# Fitting a minibinder to a charged helical surface

A surface crowded with charged and polar side chains poses a chemical problem: water already solvates it well, so a binder must repay whatever water it displaces with well-placed polar partners and close packing. The target here was a hemerythrin domain-containing protein from Streptosporangiaceae, and the binder was a 94-residue helical miniprotein.

Target sequence: MAKVVQEGDVIDVIVEQHKRIRQLFSEVTHGRGKARAKAFAELAHLLTVHEEAEEKVVHPVTRGVARGVAEARVHEEDEAKKLLGRLVEMGPDAEGFEEMFSLLKHDVDTHATNEQREEFPKLREHCDEDRLRAMAEEFRGVQALKGGQRSR

Starting binder: GKEAAEELRELFELIFKALEFIVKIMAGEDKNKRQRKALSKLADEVEEALDELLDLEMEATKKSKKDPDFRPRMRAIRARIEAAFAAAEAIRAQ

The predicted pose of the binder on its target:
């Protein structure tokens, strides 16, 4: 029996993660050696669980009210996953990493902006606050499962 | 109002134009490591302005009963973007 939800709604969660993602991009860009590798590993993990949770919890709801908006977001995420995969294989010290990383950064900035300006207004229009708060729990649940965390 | 919504749209366009301008300069064959680092810092500053503009738009969309003073914030954001343009242009001219 859940008593009280003390966290914000799913849009709040995603917006905060967008800010953390931008911070990690900056840490990789300006970092070197071990700190850069750690920041990149953290960024790759967060992007992966972030986009997976969006695809499982958020975009299906948007599809019900604005299919084109949802499909565009999923396409952007699929392209970002391809770039991220190549960067992970290459490693943050490889030749060419900087240029490809800049492309990913631009794509992720654009994608986050599209979500916040095009998708989230549709969610607020269609979902009441209780639904959005329930989606936050679902979103975090997907991230924990995808991230390999054990709930014990 | 509608004039505020139009200004928001213009600021988003200006932000992405600034980011593209900075990236184009960084790709220049004549830019050294120090110049590229300075340009990367300018891009970070424009992205901070993007964060603020997105927050401002979200606040405006929620339609708080208070009529917040968005105009000073939008003016500050524009000034930050224009300063980044000028700084990037100065590096390009080097």
């Amino acid at each position: 029996m859940a008593k009280v939800v003390q966290e914000g709604d799913v849009i709040d969660v995603i917006v905060e993660q967008h800010k953390r993602i931008r911070q990690l991009f900056s840490e990789v860009t300006h970092g070197r050696g071990k700190a850069r590798a750690k920041a990149f590993a953290e960024l790759a993990h967060l992007l992966t669980v972030h986009e997976e949770a969006e695809e499982k919890v958020v975009h299906p709801v948007t599809r019900g009210v604005a299919r084109g908006v949802a499909e565009a977001r999923v396409h952007e995420e699929d392209e970002a996953k391809k770039l991220l995969g190549r960067l992970v294989e290459m490693g943050p010290d490889a030749e060419g990493f900087e240029e490809m990383f800049s492309l990913l950064k631009h794509d992720v900035d654009t994608h986050a902006t599209n979500e916040q300006r095009e998708e989230f207004p549709k969610l607020r229009e269609h979902c009441d606050e209780d639904r959005l708060r329930a989606m936050a729990e679902e979103f975090r649940g997907v991230q924990a499962l995808k991230g390999g965390q054990r709930s014990r | 109002g509608k004039e505020a919504a139009e200004e928001l749209r213009e600021l988003f366009e200006l932000i992405f134009k600034a980011l593209e301008f900075i990236v184009k300069i960084m790709a220049g064959e004549d830019k050294n490591k120090r110049q590229r680092k300075a340009l990367s810092k300018l891009a970070d500053e424009v992205e901070e302005a993007l964060d603020e503009l997105l927050d401002l738009e979200m606040e405006a969309t929620k339609k708080s009963k208070k009529d917040p003073d968005f105009r000073p914030r939008m003016r500050a954001i524009r000034a930050r973007i224009e300063a980044a343009f000028a700084a990037a242009e100065a590096i390009r001219a080097q």

All structures and binding effects were computed predictions, not measurements. Each candidate carried two binder edits and was compared with the reference, the best design up to that point.

## Lys41Leu/Glu47Arg

Where Lys41Leu/Glu47Arg was made, predicted affinity dropped sharply, and no reliable pose emerged. On the binder's second helix, Lys41 had only grazed target His30, while Glu47 had formed a salt bridge with target Lys105, close to the acidic Asp109. Arginine might have suited that aspartate, but it would have replaced the bridge with repulsion.

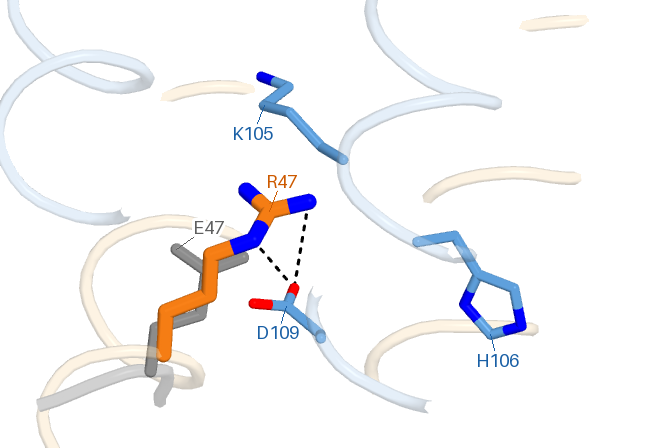
Glu47Arg beside target Lys105, His106 and Asp109, with the old side chain gray, the new one orange and target residues blue. Dashes in these pictures mark polar contacts in a single prediction; the text follows the consensus of the predictions, so the two can differ.

## Phe12Ile/Ser40Tyr

Phe12Ile/Ser40Tyr brought a large predicted loss in affinity and left the placement uncertain. Phe12, on the first helix, had lain against target Thr113 and Arg117, while Ser40 had brushed target Thr29 and His30. Isoleucine may have covered less surface than the ring, or tyrosine may have lacked room.

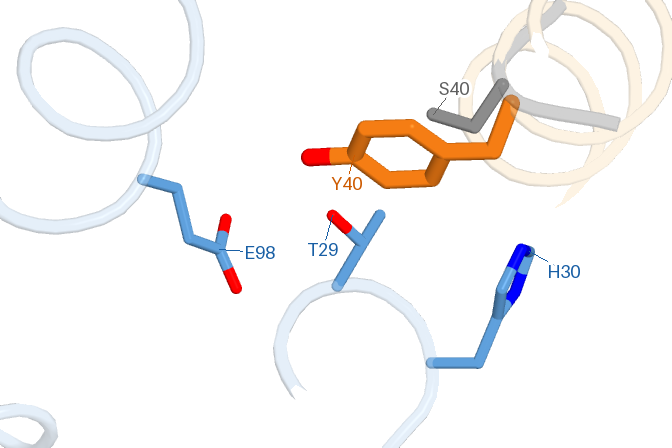
Ser40Tyr near target Thr29, His30 and Glu98.

## Asp44Glu/Leu54Gly

For Asp44Glu/Leu54Gly, expected binding was far weaker than the reference's, with no settled pose. Asp44 had hydrogen-bonded to target Ser26 and His30 and paired with Lys105, a network that one extra methylene could upset. Glycine removed the side chain that had packed against target Gln116 and Arg117, and probably loosened the second helix.

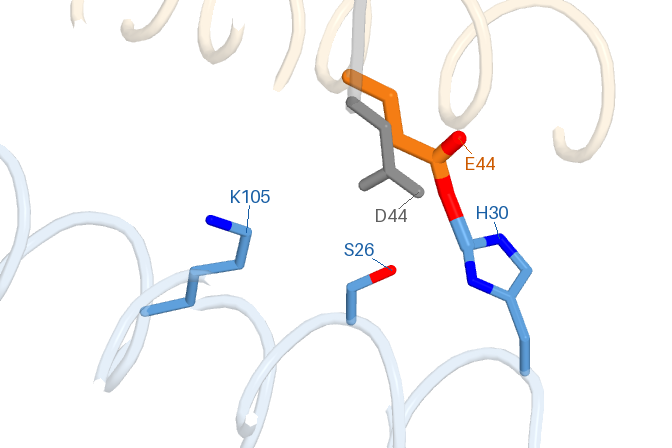
Asp44Glu with target Ser26, His30 and Lys105.

## Glu20Pro/Leu50Trp

With Glu20Pro/Leu50Trp introduced, modelled affinity fell steeply, and the binder could not be placed reliably. Glu20 had rested on target His106, and proline, lacking a backbone NH, may have kinked the first helix there. Leu50 had only skimmed target Arg22 and Thr113, but that did not guarantee space for tryptophan.

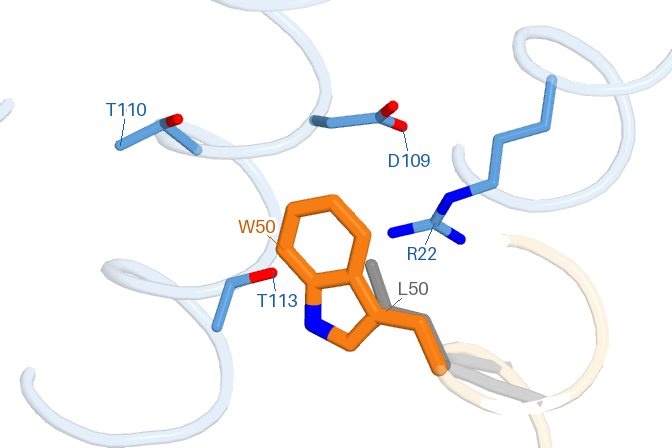
Leu50Trp, superimposed on the reference pose, near target Arg22, Asp109, Thr110 and Thr113.

## Phe16Gln/Glu57Tyr

Phe16Gln/Glu57Tyr was predicted to reduce affinity greatly. Phe16 had covered target Asp109, Thr110 and Thr113, and Glu57 had paired with target Arg117. The binder now docked differently, with Gln16 against target Glu42 and His45, and Tyr57 touching target Pro92 and hydrogen-bonding to the Val88 backbone. Losing both a ring and a salt bridge plausibly undermined the original pose.

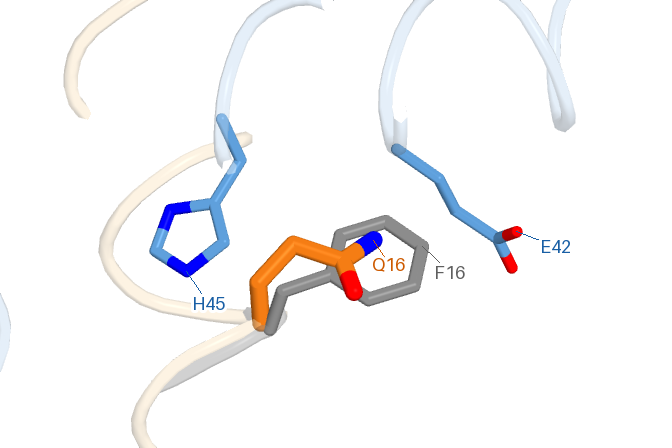
Phe16Gln near target Glu42 and His45, with the two binders superimposed.

## Leu50Phe/Asp51Glu

Leu50Phe/Asp51Glu was a strongly affinity-reducing change in the prediction, with no dependable pose. Asp51 had formed a salt bridge with target Arg22, and glutamate kept the necessary charge. Since both candidates with an aromatic residue at binder position 50 fared badly, crowding there was a reasonable but unproven suspect.

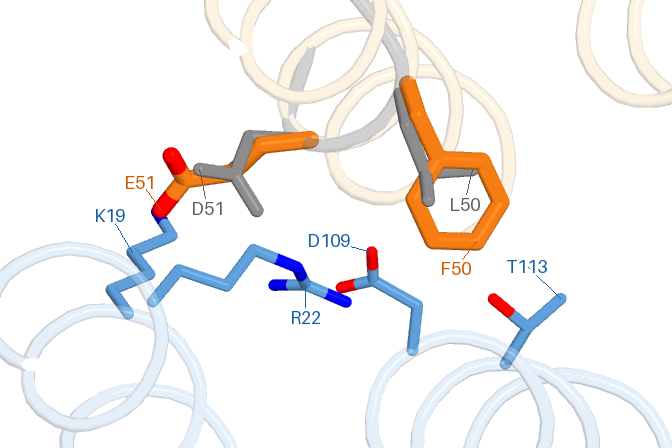
Leu50Phe/Asp51Glu, superimposed on the reference pose, near target Lys19, Arg22, Asp109 and Thr113.

## Phe16Lys/Met58Asp

Where Phe16Lys/Met58Asp was made, computed affinity fell a long way. Lys16 held none of the ring's contacts, the pose shifted, and binder Phe12 came off target Thr113. Asp58 gave up methionine's packing on target Val15 and gained a salt bridge with target Arg124, but sat near the like-charged Asp12. The new ion pair apparently could not repay the lost packing.

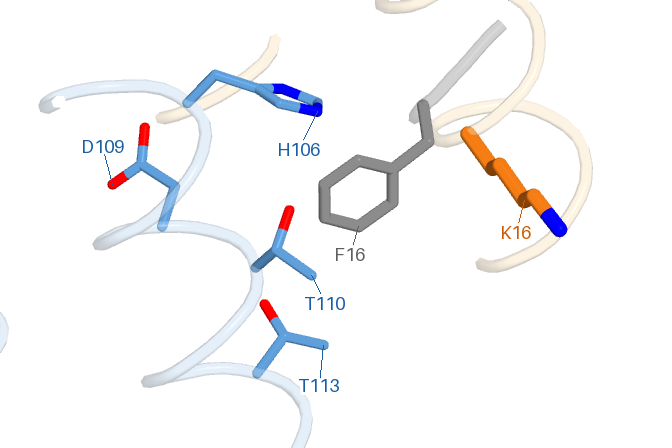
Phe16Lys near target His106, Asp109, Thr110 and Thr113.

## Met26Lys/Lys62Arg

Met26Lys/Lys62Arg gave a predicted gain in affinity and became the reference. Met26, on the first helix, had made no lasting contact, whereas Lys26 hydrogen-bonded to target Ser102. Lys62 had merely sat near the like-charged target Arg124. Arg62 remained near that charge but packed against the residue and formed a salt bridge with target Asp12, probably helped by its long, flat guanidinium end. Either edit could have supplied the gain.

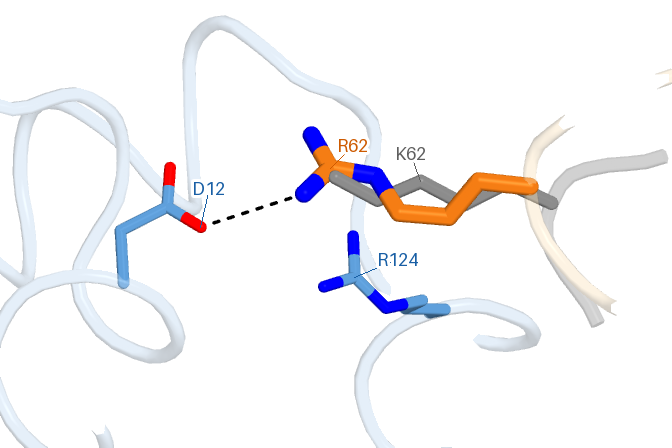
Lys62Arg with target Asp12 and Arg124.

## Ala49Gly/Thr61Arg

For Ala49Gly/Thr61Arg, expected binding was weaker than the reference's. Neither original residue had touched the target consistently, nor did Gly49. In a different pose, Arg61 hydrogen-bonded to the backbone of target Val88, Glu89 and Met90 and lay against Gly91. Glycine may have destabilized the second helix, though the contacts did not establish a cause.

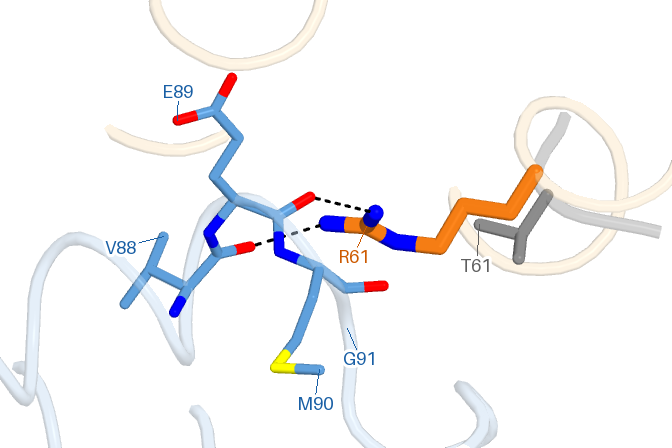
Thr61Arg near target Val88, Glu89, Met90 and Gly91, with the two binders superimposed.

## Ala43Gln/Thr61Arg

With Ala43Gln/Thr61Arg introduced, predicted affinity fell heavily, and no trustworthy pose remained. Ala43 had lightly touched target Lys105, so a longer side chain might have disturbed that lysine's salt bridges with binder Asp44 and Glu47. Arginine's share at the previously noncontacting position 61 was unclear.

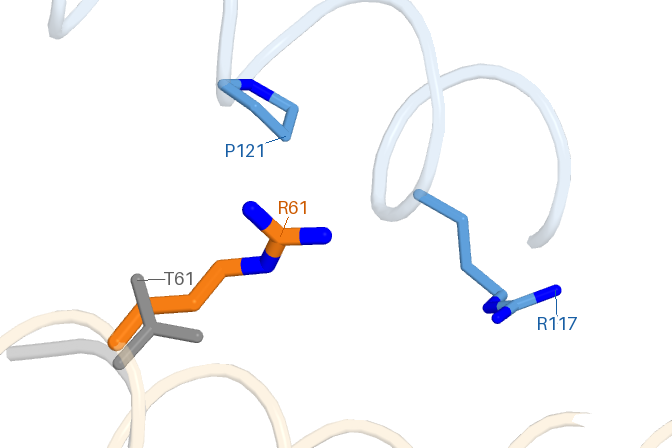
Thr61Arg near target Arg117 and Pro121.

## Arg9Asp/Lys41Tyr

Arg9Asp/Lys41Tyr was predicted to enhance affinity and was carried forward. Arg9, early in the first helix, had just reached target Arg117, and reversing its charge created a salt bridge. Tyr41 packed against target His30, which lysine had only grazed. A flat ring suits an imidazole neighbor, although the two edits' contributions were not separated.

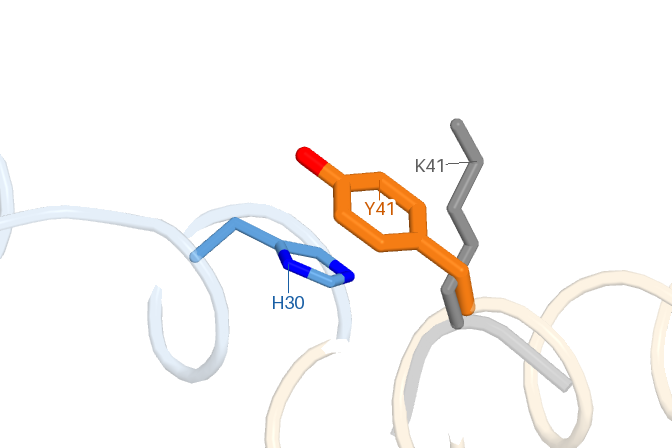
Lys41Tyr beside target His30.

## Val23Leu/Asp51Glu

Val23Leu/Asp51Glu was an affinity-enhancing change in the prediction and became the reference. Leu23 reached target Ser102 and His106, where the shorter valine had made no regular contact, and binder Lys26's hydrogen bond to Ser102 reappeared. Glu51 kept the salt bridge with target Arg22 while its packing moved from that residue to Lys19. Glutamate's acceptance here further implicated Phe50 in the earlier loss, although the background had changed.

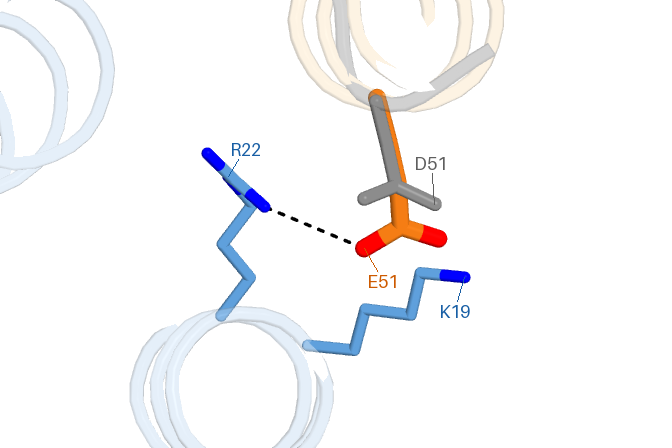
Asp51Glu with target Lys19 and Arg22.

## Glu20Lys/Thr61Arg

Where Glu20Lys/Thr61Arg was made, predicted affinity was roughly preserved, and the reference stayed. Lys20 lay on target His106 as glutamate had, suggesting that this contact depended more on the side chain's methylenes than on its charge. Arg61 added packing against target Pro121 without evident benefit.

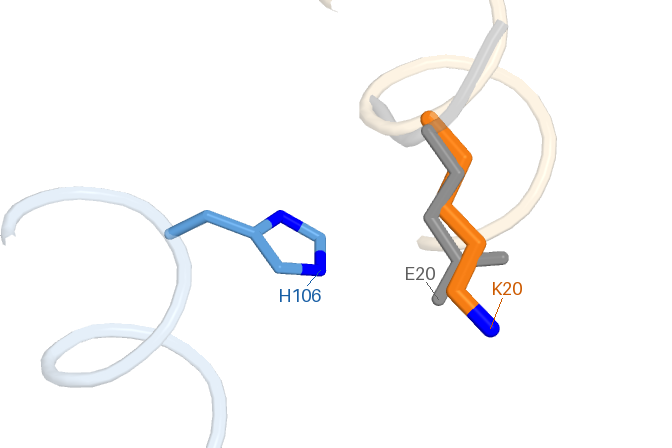
Glu20Lys beside target His106.

## Phe21Leu/Thr61Arg

Phe21Leu/Thr61Arg gave essentially no change in computed affinity and was not kept. Binder position 21 stayed clear of the target with either side chain, and Arg61 again met target Pro121. Two neutral results suggested that the earlier losses with Arg61 owed more to Gly49 and Gln43, or to the older background.

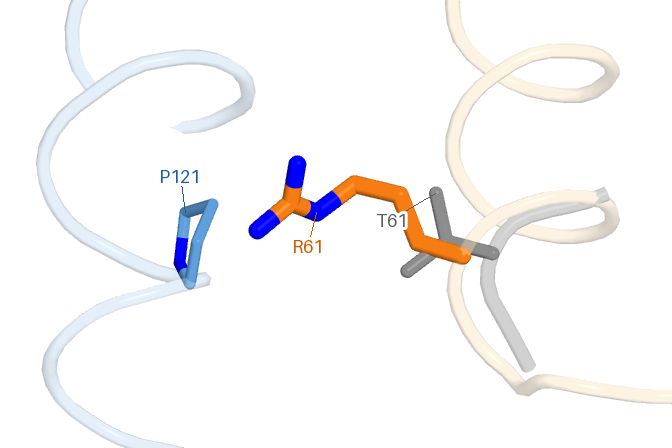
Thr61Arg beside target Pro121.

## Phe16His/Asp44Ala

For Phe16His/Asp44Ala, expected binding was much weaker than the reference's. The smaller, more polar histidine lost phenylalanine's packing on target Asp109, Thr110 and Thr113, and alanine abandoned the polar network with target Ser26, His30 and Lys105. The damage spread: binder Leu23, Glu47 and Glu51 lost their respective contacts with target Ser102, Asp109 and Arg22.

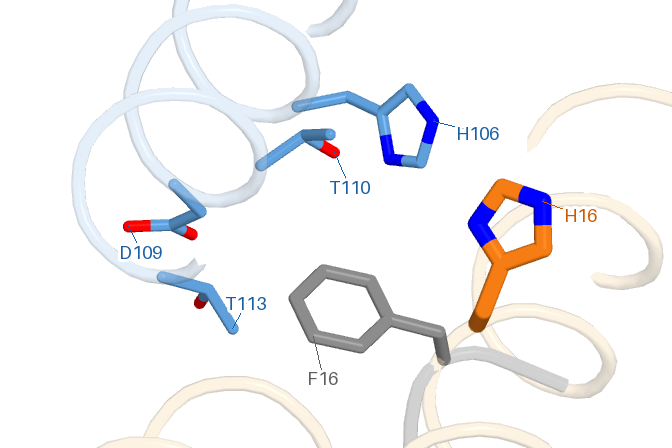
Phe16His near target His106, Asp109, Thr110 and Thr113.

## The resulting design

The best design combined Arg9Asp/Val23Leu/Met26Lys/Lys41Tyr/Asp51Glu/Lys62Arg. It had a confidently modelled interface and was predicted to bind far better than the starting binder.

Final binder: GKEAAEELDELFELIFKALEFILKIKAGEDKNKRQRKALSYLADEVEEALEELLDLEMEATRKSKKDPDFRPRMRAIRARIEAAFAAAEAIRAQ

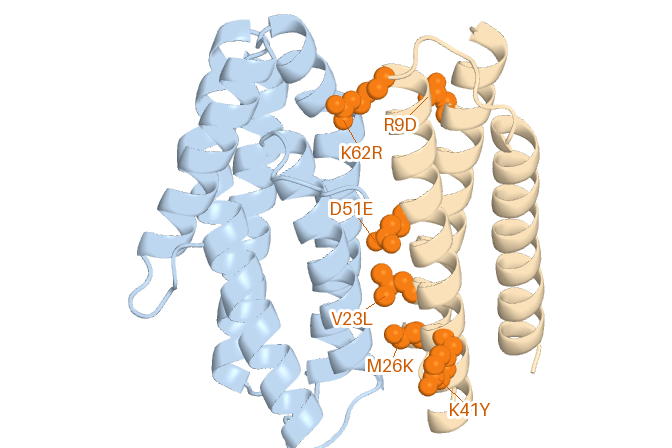
The final complex, with the target pale blue, the binder pale orange and side chains that differ from the start as orange spheres.

## What this target wanted

The predictions favored a nonpolar center on the binder, with Phe12, Phe16 and Leu54 around target Thr113 and Leu50 against Asp109. Leu23 and Tyr41 covered target His106 and His30, and Met58 covered Val15.

Around this packing, they favored acidic binder residues facing the target's bases: Asp9 and Glu57 at Arg117, Asp44 and Glu47 at Lys105, Glu51 at Arg22, and Asp55 at Lys19. Basic binder residues suited the edges, with Lys26 at target Ser102 and Arg62 at target Asp12. Binder positions 20, 21 and 61 tolerated some variation.

Because edits always came in pairs, the cautions remained inferences. The predictions disfavored polar replacements for binder Phe16, aromatic bulk at positions 40 and 50, changes to Asp44, reversing Glu47's charge, and glycine or proline within the helices.